# An Acidic Turn and an Open Strand: Designing a Minibinder for a Bacterial Replicative Helicase

The most distinctive residue of this site is an aspartate at a tight turn, where a negative charge sits beside an exposed strand. The target is a bacterial replicative DNA helicase, the kind of enzyme that unwinds DNA for copying; the sequence may be one domain of it.

Target sequence: MILSSPIYKLKRRAKLLARDNDIRLHEALNQIATKEGFKDWSHLASNYSKSTPAMEIMRQVSSGDMVLIGARPGHGKTLLGLELTALAEKINRTGYVFTLDYNETDVWDRFEKLGFNPRDSSRSVVVDTSDNICAAHIIERLAGAPDDALVVVDYLQLLDQRRSNPPLDEQVRALKKFATEHGAIVVMISQIDRTFELSSGGLPTIDDIRLPNSVDLSLFDKMCFLNDGEIQIEMAA

The binder is a 71-residue minibinder.

Starting design: MKYMLELIVRDSGGKVTLRIDRFLRDYDPESDEYESLIDYVKSRYGKRVENADIVVNVYKDGFLEKTIRIR

Modelled complex:
């Protein structure tokens, strides 16, 4: 279902396999595809062309990652977050989604549109629509199984809407510290600048994200930018 | 997606210090459109990439079509 590596790496592996074992390339490709759980290479390749931005992100995330996602409004930002939450079980994690944009019924309706059925899943998802969502609330909610979590916050600017909440930069730092210490994966969806929305440009960049200057962007291990089903994934070492 | 641009930055020791994967539904491999990605990296990362090796690999349907080396 999800590939162990990007398809170009699988092809490179097949080429080496063919040379090392003196077999034809198509035979090596089929062996690789079978190991990935597909009937043959044609079956694998067909499914690769159907991959979604969420699937590409899931191939890249690691334990303790903080991920920033920037997306244009109306271009599937919320559905991306819910798809990531549903895909968490594929990497042996429980998906959590924190949102104020939707009530719980609306969230489950959207899961149904994605084809997610919790009765068929080996892991349940956790939906939190609390009015008091902040970093401390999220961490408290995860206290029982923090190393088992993939957390989606829809959206990052939500964390400091209340006067009593800490500044956003402190909250991001607290969530990254929690992720690193416990092996959680924290995905933060961010609003983009209205100026970008009006420009009809391609993929947004970090400059299009509305964040206070005090937020330390180096805390994000991966930054993903989405527009109309296309995605850029940045991974700085 | 049909196209993927893979930008890789290596320091003088050969260590990968930045990777950017851009997944696209459409792309003209004979164009210079990959330069917008290089320009973005130079603007965003500045001196971190000034003396580094930058390679852009263009993939179509998972097959390497073109490699661009910045030197």
């Amino acid at each position: 279902m999800i590939l162990s590596s990007p398809i170009y790496k699988l092809k490179r592996r097949a080429k080496l396999l063919a040379r090392d074992n003196d077999i034809r390339l198509h035979e090596a490709l089929n062996q690789i595809a079978t190991k990935e759980g597909f009937k043959d290479w044609s079956h694998l390749a067909s499914n690769y062309s159907k991959s979604t931005p969420a699937m590409e992100i899931m191939r890249q995330v690691s334990s303790g990652d903080m991920v920033l996602i920037g997306a244009r409004p109306g271009h599937g930002k919320t559905l991306l977050g819910l798809e990531l939450t549903a895909l968490a079980e594929k990497i042996n994690r429980t998906g959590y989604v924190f949102t104020l944009d939707y009530n719980e019924t609306d969230v489950w309706d959207r899961f149904e549109k994605l084809g997610f059925n919790p009765r068929d899943s080996s892991r349940s998802v956790v939906v939190d629509t609390s009015d008091n969502i902040c970093a401390a609330h999220i961490i408290e909610r995860l206290a029982g199984a923090p190393d088992d979590a993939l957390v989606v916050v829809d959206y990052l600017q939500l964390l400091d809407q209340r006067r009593s909440n800490p500044p956003l930069d402190e909250q991001v730092r607290a969530l990254k510290k929690f992720a690193t210490e416990h092996g959680a994966i924290v995905v933060m969806i961010s609003q983009i600048d209205r100026t970008f929305e009006l420009s009809s440009g391609g993929l947004p960049t970090i400059d299009d994200i509305r964040l206070p200057n005090s937020v330390d962007l180096s805390l994000f291990d991966k930054m993903c930018f989405l527009n109309d089903g296309e995605i850029q994934i940045e991974m700085a070492a | 997606m049909k196209y993927m641009l893979e930008l890789i930055v290596r320091d003088s020791g050969g260590k990968v210090t930045l990777r950017i994967d851009r997944f696209l539904r459409d792309y003209d491999p004979e164009s210079d459109e990959y330069e917008s990605l290089i320009d973005y990296v130079k603007s965003r990362y500045g001196k971190r990439v000034e003396n580094a090796d930058i390679v852009v690999n263009v993939y179509k349907d998972g097959f390497l079509e073109k490699t661009i080396r910045i030197r």

The aspartate is D228 of the target. Beyond it runs the target strand E230 to A236, and the binder's second strand pairs with it backbone to backbone: T17 with A237, R19 with M235, D21 with I233 and F23 with I231. At the turn, the binder's R25 forms a salt bridge with D228. From the binder's helix, Y40 packs on T205 and E234 and hydrogen-bonds to E234.

Nobody measured binding here: the structures and the effects described are both output of a structure prediction model.

## The binder's N-terminus and outer positions

The first candidate carried M1P + L37E + F63W, and it was expected to reduce affinity severely. In the parent sequence, M1 packed on the target's E230, L37 only grazed Q232, and F63 had no lasting contact. The model could not place the edited binder with confidence, so no new contacts can be read. One possible reason is that L37E brought a negative charge into a neighborhood that already holds E230 and E234. The starting design remained the parent sequence.

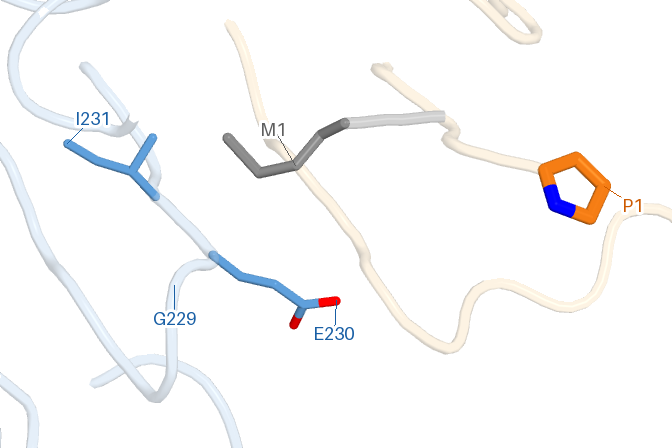
M1P near target residues G229, E230 and I231, with the old side chain gray, the new one orange and the target blue, the variant laid onto the earlier design's pose. Throughout, dashed lines are the polar contacts of just the one model drawn; some don't hold up in repeat predictions, and the text doesn't count them.

Next came V16L + R48L + Y59F. The modelled interaction became far weaker, and the parent sequence stayed in place. V16 and R48 had lain at the margin, near the target's A237 and A236, while Y59 touched nothing consistently. Again the binder had no reliable placement. R48L and Y59F both removed polar groups, which may have mattered, but such slight starting contacts do not explain so large a predicted loss.

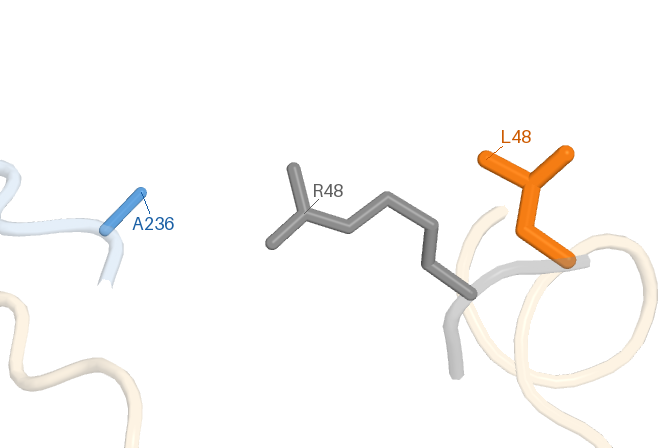
R48L near target residue A236, with the variant laid onto the earlier design's pose.

## From the acidic turn to the strand's center

R25E + Y40L changed the turn and the helix together. This candidate was expected to reduce affinity sharply, and it was set aside. R25 had bridged to D228, and its backbone had bonded to E230; E25 held no stable contact. L40 packed on L203 instead of T205 and E234, and the whole binder adopted a different pose. A likely contributor is charge: glutamate would repel D228 where arginine attracted it.

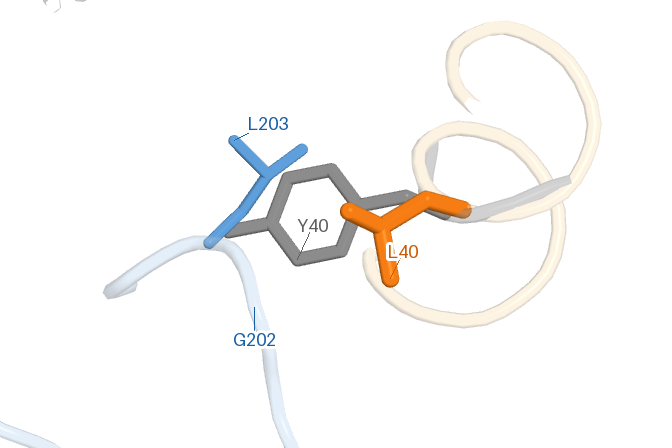
Y40L near target residues G202 and L203, with the old binder laid onto the new pose.

The following candidate combined I20M, in the middle of the pairing strand, with F63D on the fourth strand. Its modelled interaction was weaker than the parent sequence's, so neither edit was kept. M20 still packed on Q232 and E234, as I20 had. D63 gained a salt bridge with the target's K11, and the binder's Y59 gained a hydrogen bond to R12. On paper that is a net gain, so the contacts do not explain the predicted loss.

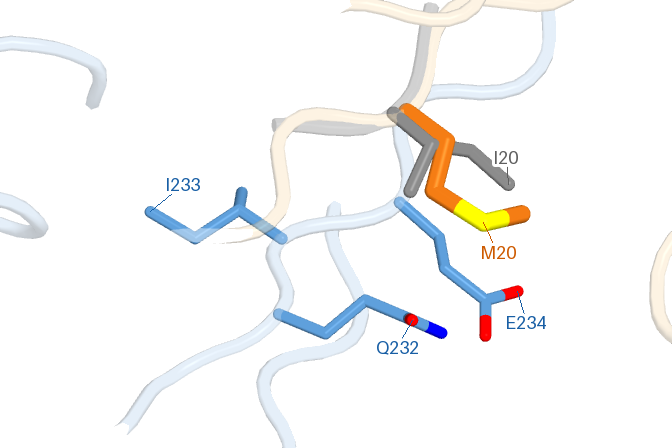
I20M near target residues Q232, I233 and E234.

M4K + D26N + E30N altered three positions with little or no hold on the target. This candidate was expected to enhance affinity, and all three edits were carried into a new parent sequence. No listed contact changed: residue 26 still only skirted E230, and residues 4 and 30 still touched nothing consistently. The edits did make the binder less negative, and D26N removed a like charge near E230, which may have helped. The contacts cannot say which edit mattered.

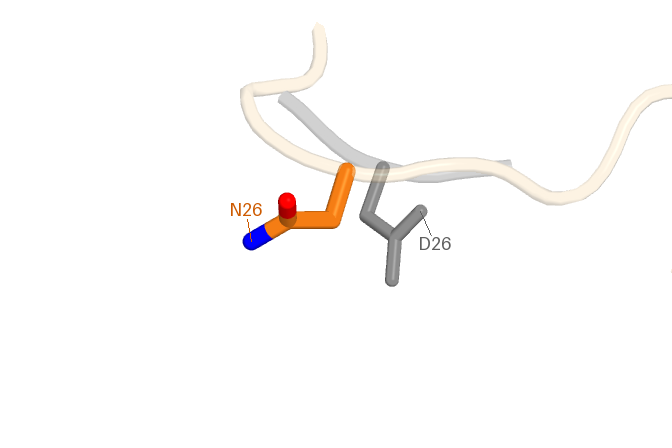
D26N, with no target residue close enough to be drawn.

## The pairing strand and the helix tyrosine

D21L + F23T, both on the pairing strand, came next. The modelled interaction weakened, and the parent sequence was unchanged. Both residues kept their backbone bonds, to I233 and I231. L21 added packing on Q60 and M235, and the binder's R48 gained a hydrogen bond to the backbone of A237. T23, however, no longer packed on E56 and I231 as F23 had. Threonine's smaller side chain probably covered less of that surface, although D21L may also have contributed.

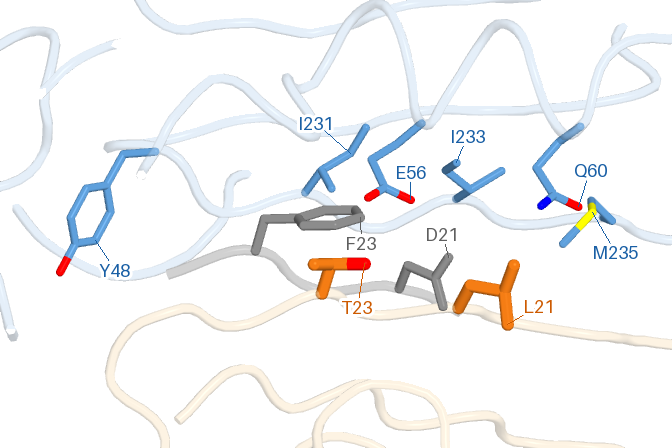
D21L and F23T near target residues Y48, E56, Q60, I231, I233 and M235.

Y40H + R44V changed two neighbors on the helix. A large loss of affinity was expected, and neither edit was kept. Y40 had packed on T205 and E234 and hydrogen-bonded to E234, while R44 had packed on I206. After the edits the pose shifted, and both residues merely approached T105. Valine is much shorter than arginine, so it may have been unable to hold the I206 contact, but the two edits cannot be separated.

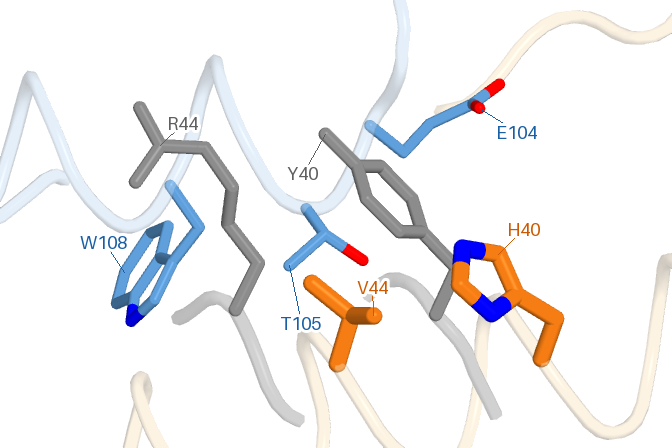
Y40H and R44V near target residues E104, T105 and W108, with the old binder laid onto the new pose.

K2I + L24Y followed, and the modelled interaction was much weaker. The parent sequence stood. Residue 2 had no steady contact before or after. Y24 still packed on E230, as L24 had, but the neighboring R25 lost its side-chain bond to the backbone of D228 and its own backbone bond to E230. New packing by R22 on Q232 and by Y45 on E234 did not compensate, and D21 now sat near the like-charged E56. Tyrosine's greater bulk may have disturbed R25.

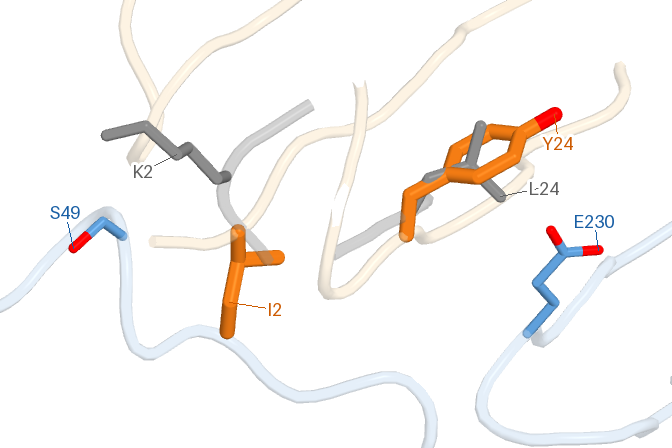
L24Y and K2I near target residues S49 and E230.

K4I + Y40F tested residue 4 again, along with a subtle change on the helix. The candidate was expected to reduce affinity greatly and was dropped. F40 kept the packing on T205 and E234 but lost the hydrogen bond to E234. Elsewhere, I4 and E6 packed on the target's Y8, E6 formed a salt bridge with R12, and R19 bonded to Y8. Phenylalanine lacks tyrosine's hydroxyl, so E234 probably lost a polar partner that the new contacts did not replace.

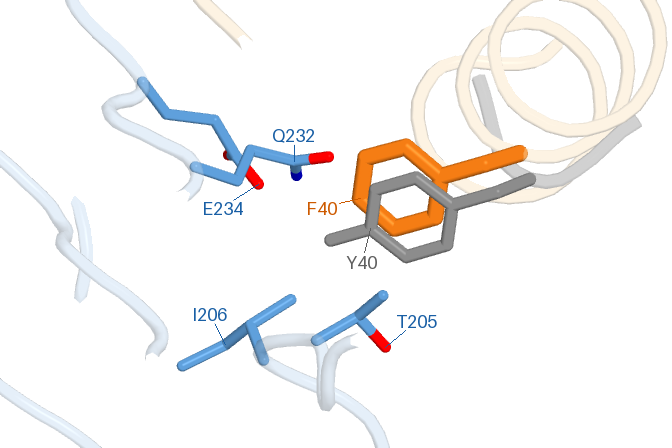
Y40F near target residues T205, I206, Q232 and E234.

## Around I231, A236 and L203

F23H + R48Y paired a strand position with a loop position. The modelled interaction grew stronger, and both edits joined the parent sequence. H23 kept everything F23 had done: packing on E56 and I231, and the backbone bond to I231. R48 had only brushed A236 and A237, whereas Y48 packed on A236 and hydrogen-bonded to the backbone of A237. M1 also packed on I231, R19 bonded to Q60, and Y45 packed on E234. Tyrosine offers both an aromatic face and a polar group, which may suit this spot, but the benefit cannot be assigned to one edit.

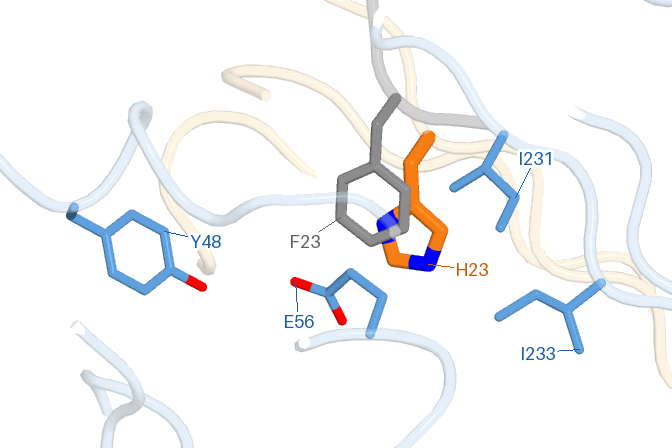
F23H near target residues Y48, E56, I231 and I233.

R22K + R25F + D61N were then made together. Affinity was expected to fall steeply, and the parent sequence was retained. R22 had packed on L203 and hydrogen-bonded to Q232, R25 had held D228 and E230, and D61 had sat loosely near I7 and Y48. No trustworthy pose emerged. Phenylalanine carries no charge, so R25F would give up the salt bridge with D228, a plausible part of the loss.

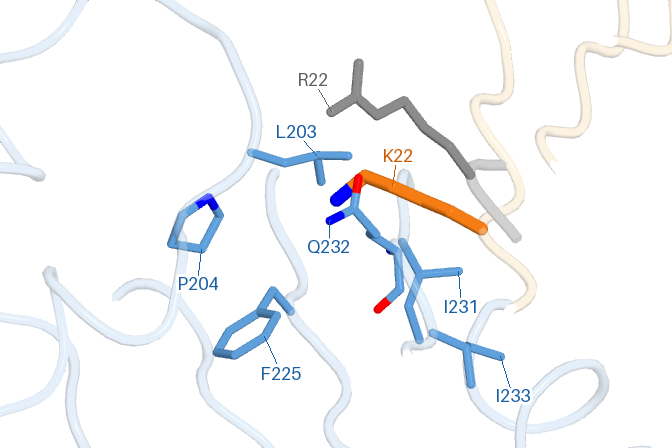
R22K near target residues L203, P204, F225, I231, Q232 and I233, with the variant laid onto the earlier design's pose.

The next candidate joined L18E + R22S + Y40L, and its modelled interaction was drastically weaker. None of the edits was adopted. L18 had packed on A236, R22 on L203 and Y40 on T205 and E234, the last two also making hydrogen bonds. The model again gave no dependable placement. L18E would set a charged group against the small, nonpolar A236, which may have hurt, though any of the three could have been responsible.

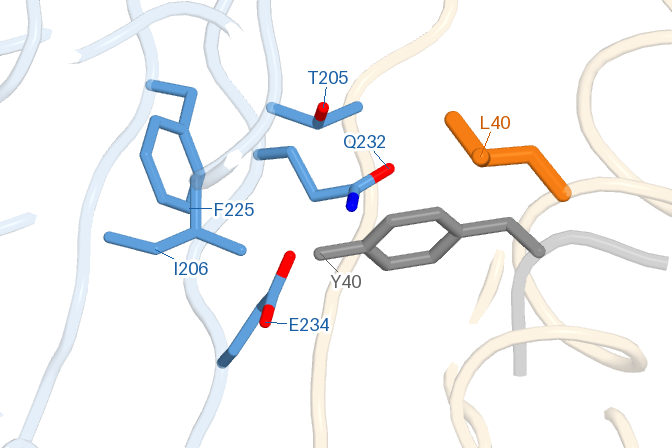
Y40L near target residues T205, I206, F225, Q232 and E234, with the variant laid onto the earlier design's pose.

K2L + H23I returned to the strand and the N-terminus. This candidate was expected to reduce affinity, and the parent sequence held. I23 kept the packing and backbone bond of H23. L2 came only loosely near E56, while M1 lost its backbone bond with S49 and its packing on P53 and E230. R25 gained side-chain bonds to the backbones of S51 and G229. A nonpolar leucine gains little beside a charged glutamate, which may be part of the reason.

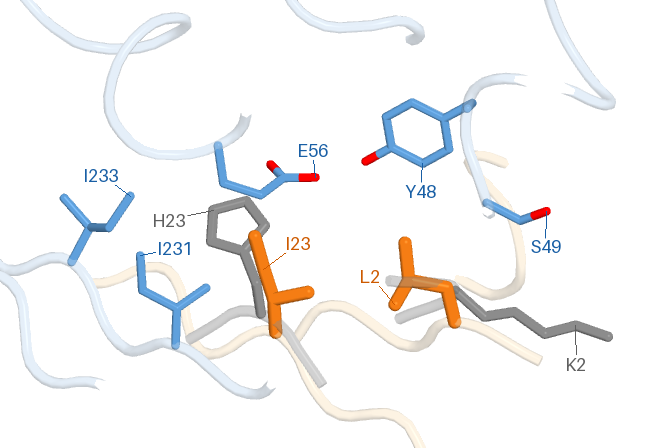
H23I and K2L near target residues Y48, S49, E56, I231 and I233.

## The strand, the helix and the loop at D61

L24G + Y40I + D61W spread across three parts of the binder. The expected loss of affinity was large, and the parent sequence remained. L24 had packed on E230, Y40 had held T205 and E234, and D61 had sat near I7 and Y48. The edited binder could not be placed reliably. Isoleucine can neither stack like an aromatic ring nor hydrogen-bond to E234, which may account for some of the loss.

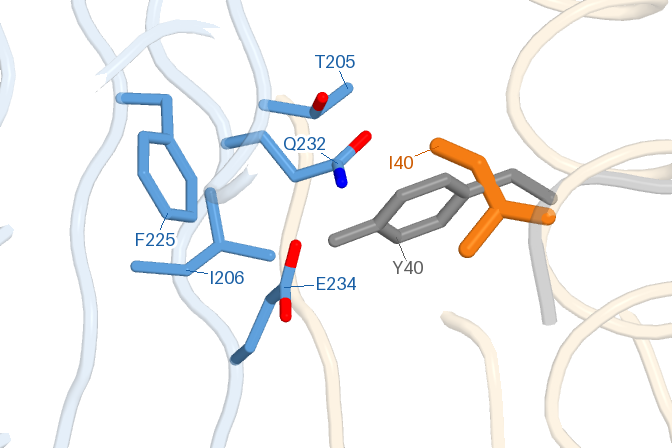
Y40I near target residues T205, I206, F225, Q232 and E234, with the variant laid onto the earlier design's pose.

R22K + L24Y brought together two edits already seen in other company. The modelled interaction was again far weaker, and neither was kept. The parent's R22 had packed on L203 and bonded to Q232, and its L24 had packed on E230; the new pose was too uncertain to show what replaced them. Lysine keeps arginine's positive charge but not its broad, flat end group, so charge alone may not be enough at position 22.

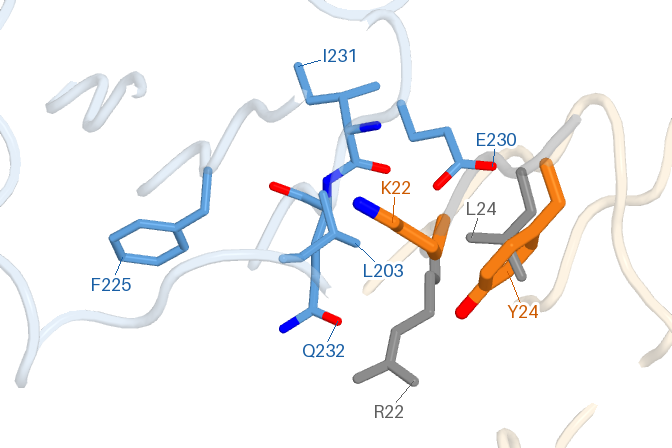
R22K and L24Y near target residues L203, F225, E230, I231 and Q232, with the variant laid onto the earlier design's pose.

D21L + D61N came next, and affinity was expected to drop heavily. The parent sequence was left as it was. The pose shifted, D21's backbone bond with I233 disappeared, and M1 lost its bond with S49 and its packing on E230. Residue 61 gained no steady contact. L21 had kept the I233 bond when it was paired with F23T, so the side-chain change alone does not explain the shift.

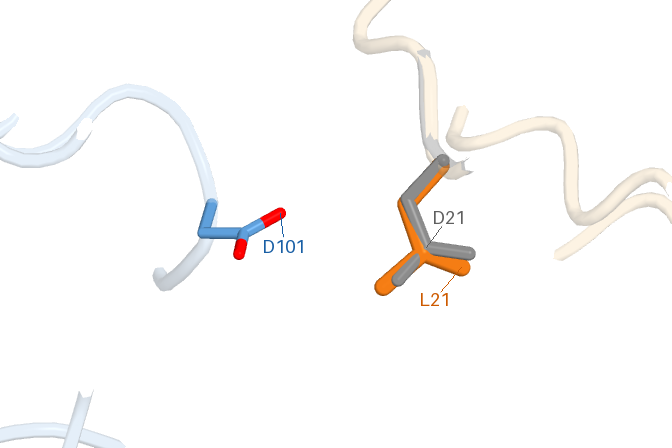
D21L near target residue D101, with the old binder laid onto the new pose.

I20P + R22N + Y40F put two edits on the pairing strand and one on the helix. The modelled interaction weakened severely, and the edits were rejected. I20 had packed on Q232 and E234, R22 on L203, and Y40 on T205 and E234. No confident arrangement followed. Proline's rigid ring fits poorly in a strand, so I20P may have disturbed the pairing, but its partners could also have contributed.

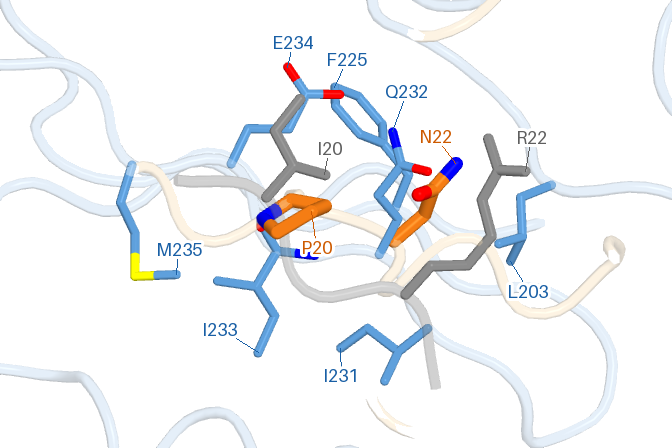
R22N and I20P near target residues L203, F225, I231, Q232, I233, E234 and M235, with the variant laid onto the earlier design's pose.

## The assembled interface

The overall best was the candidate that added F23H + R48Y to M4K + D26N + E30N. It is expected to bind more strongly than the starting design, and its interface is predicted with confidence.

Final design: MKYKLELIVRDSGGKVTLRIDRHLRNYDPNSDEYESLIDYVKSRYGKYVENADIVVNVYKDGFLEKTIRIR

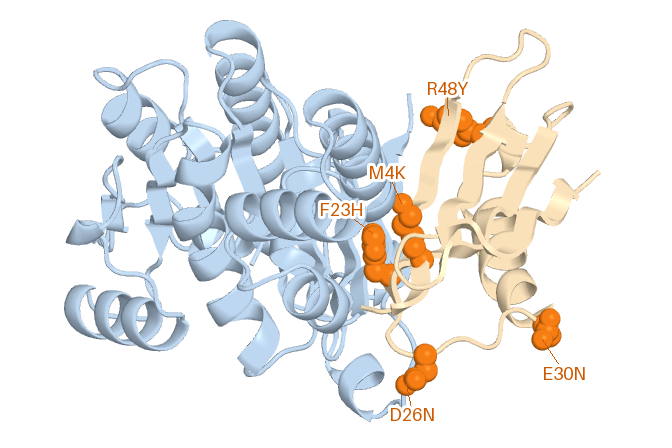
The whole final complex, with the target pale blue, the binder pale orange and the side chains that differ from the start shown as orange spheres.

## What this target wants from a binder

The predictions favor a binder strand that pairs with the target from I231 to A237, through the backbones of T17, R19, D21 and residue 23. Proline at position 20 is best avoided, as is a charge at position 18, which faces A236; each was tried only alongside other edits.

At the turn, they favor a positive side chain at position 25 to meet D228. Glutamate and phenylalanine both accompanied large predicted losses. Position 22 favors arginine, which reaches L203 and Q232; lysine, serine and asparagine all appeared in much weaker candidates. Leucine suits position 24, next to E230, better than tyrosine or glycine did.

On the helix, tyrosine at position 40 is the most consistent preference. Leucine, histidine, phenylalanine and isoleucine were all tried there, always with companions and always with a large predicted loss. Packing on T205 together with a hydrogen bond to E234 seems to be what counts.

At position 23, histidine is favored over threonine and isoleucine, and at position 48 tyrosine is favored for its contacts with A236 and A237. Near E230, shedding negative charge looks helpful. Every candidate combined edits, so these preferences describe residues in company, not proven individual effects.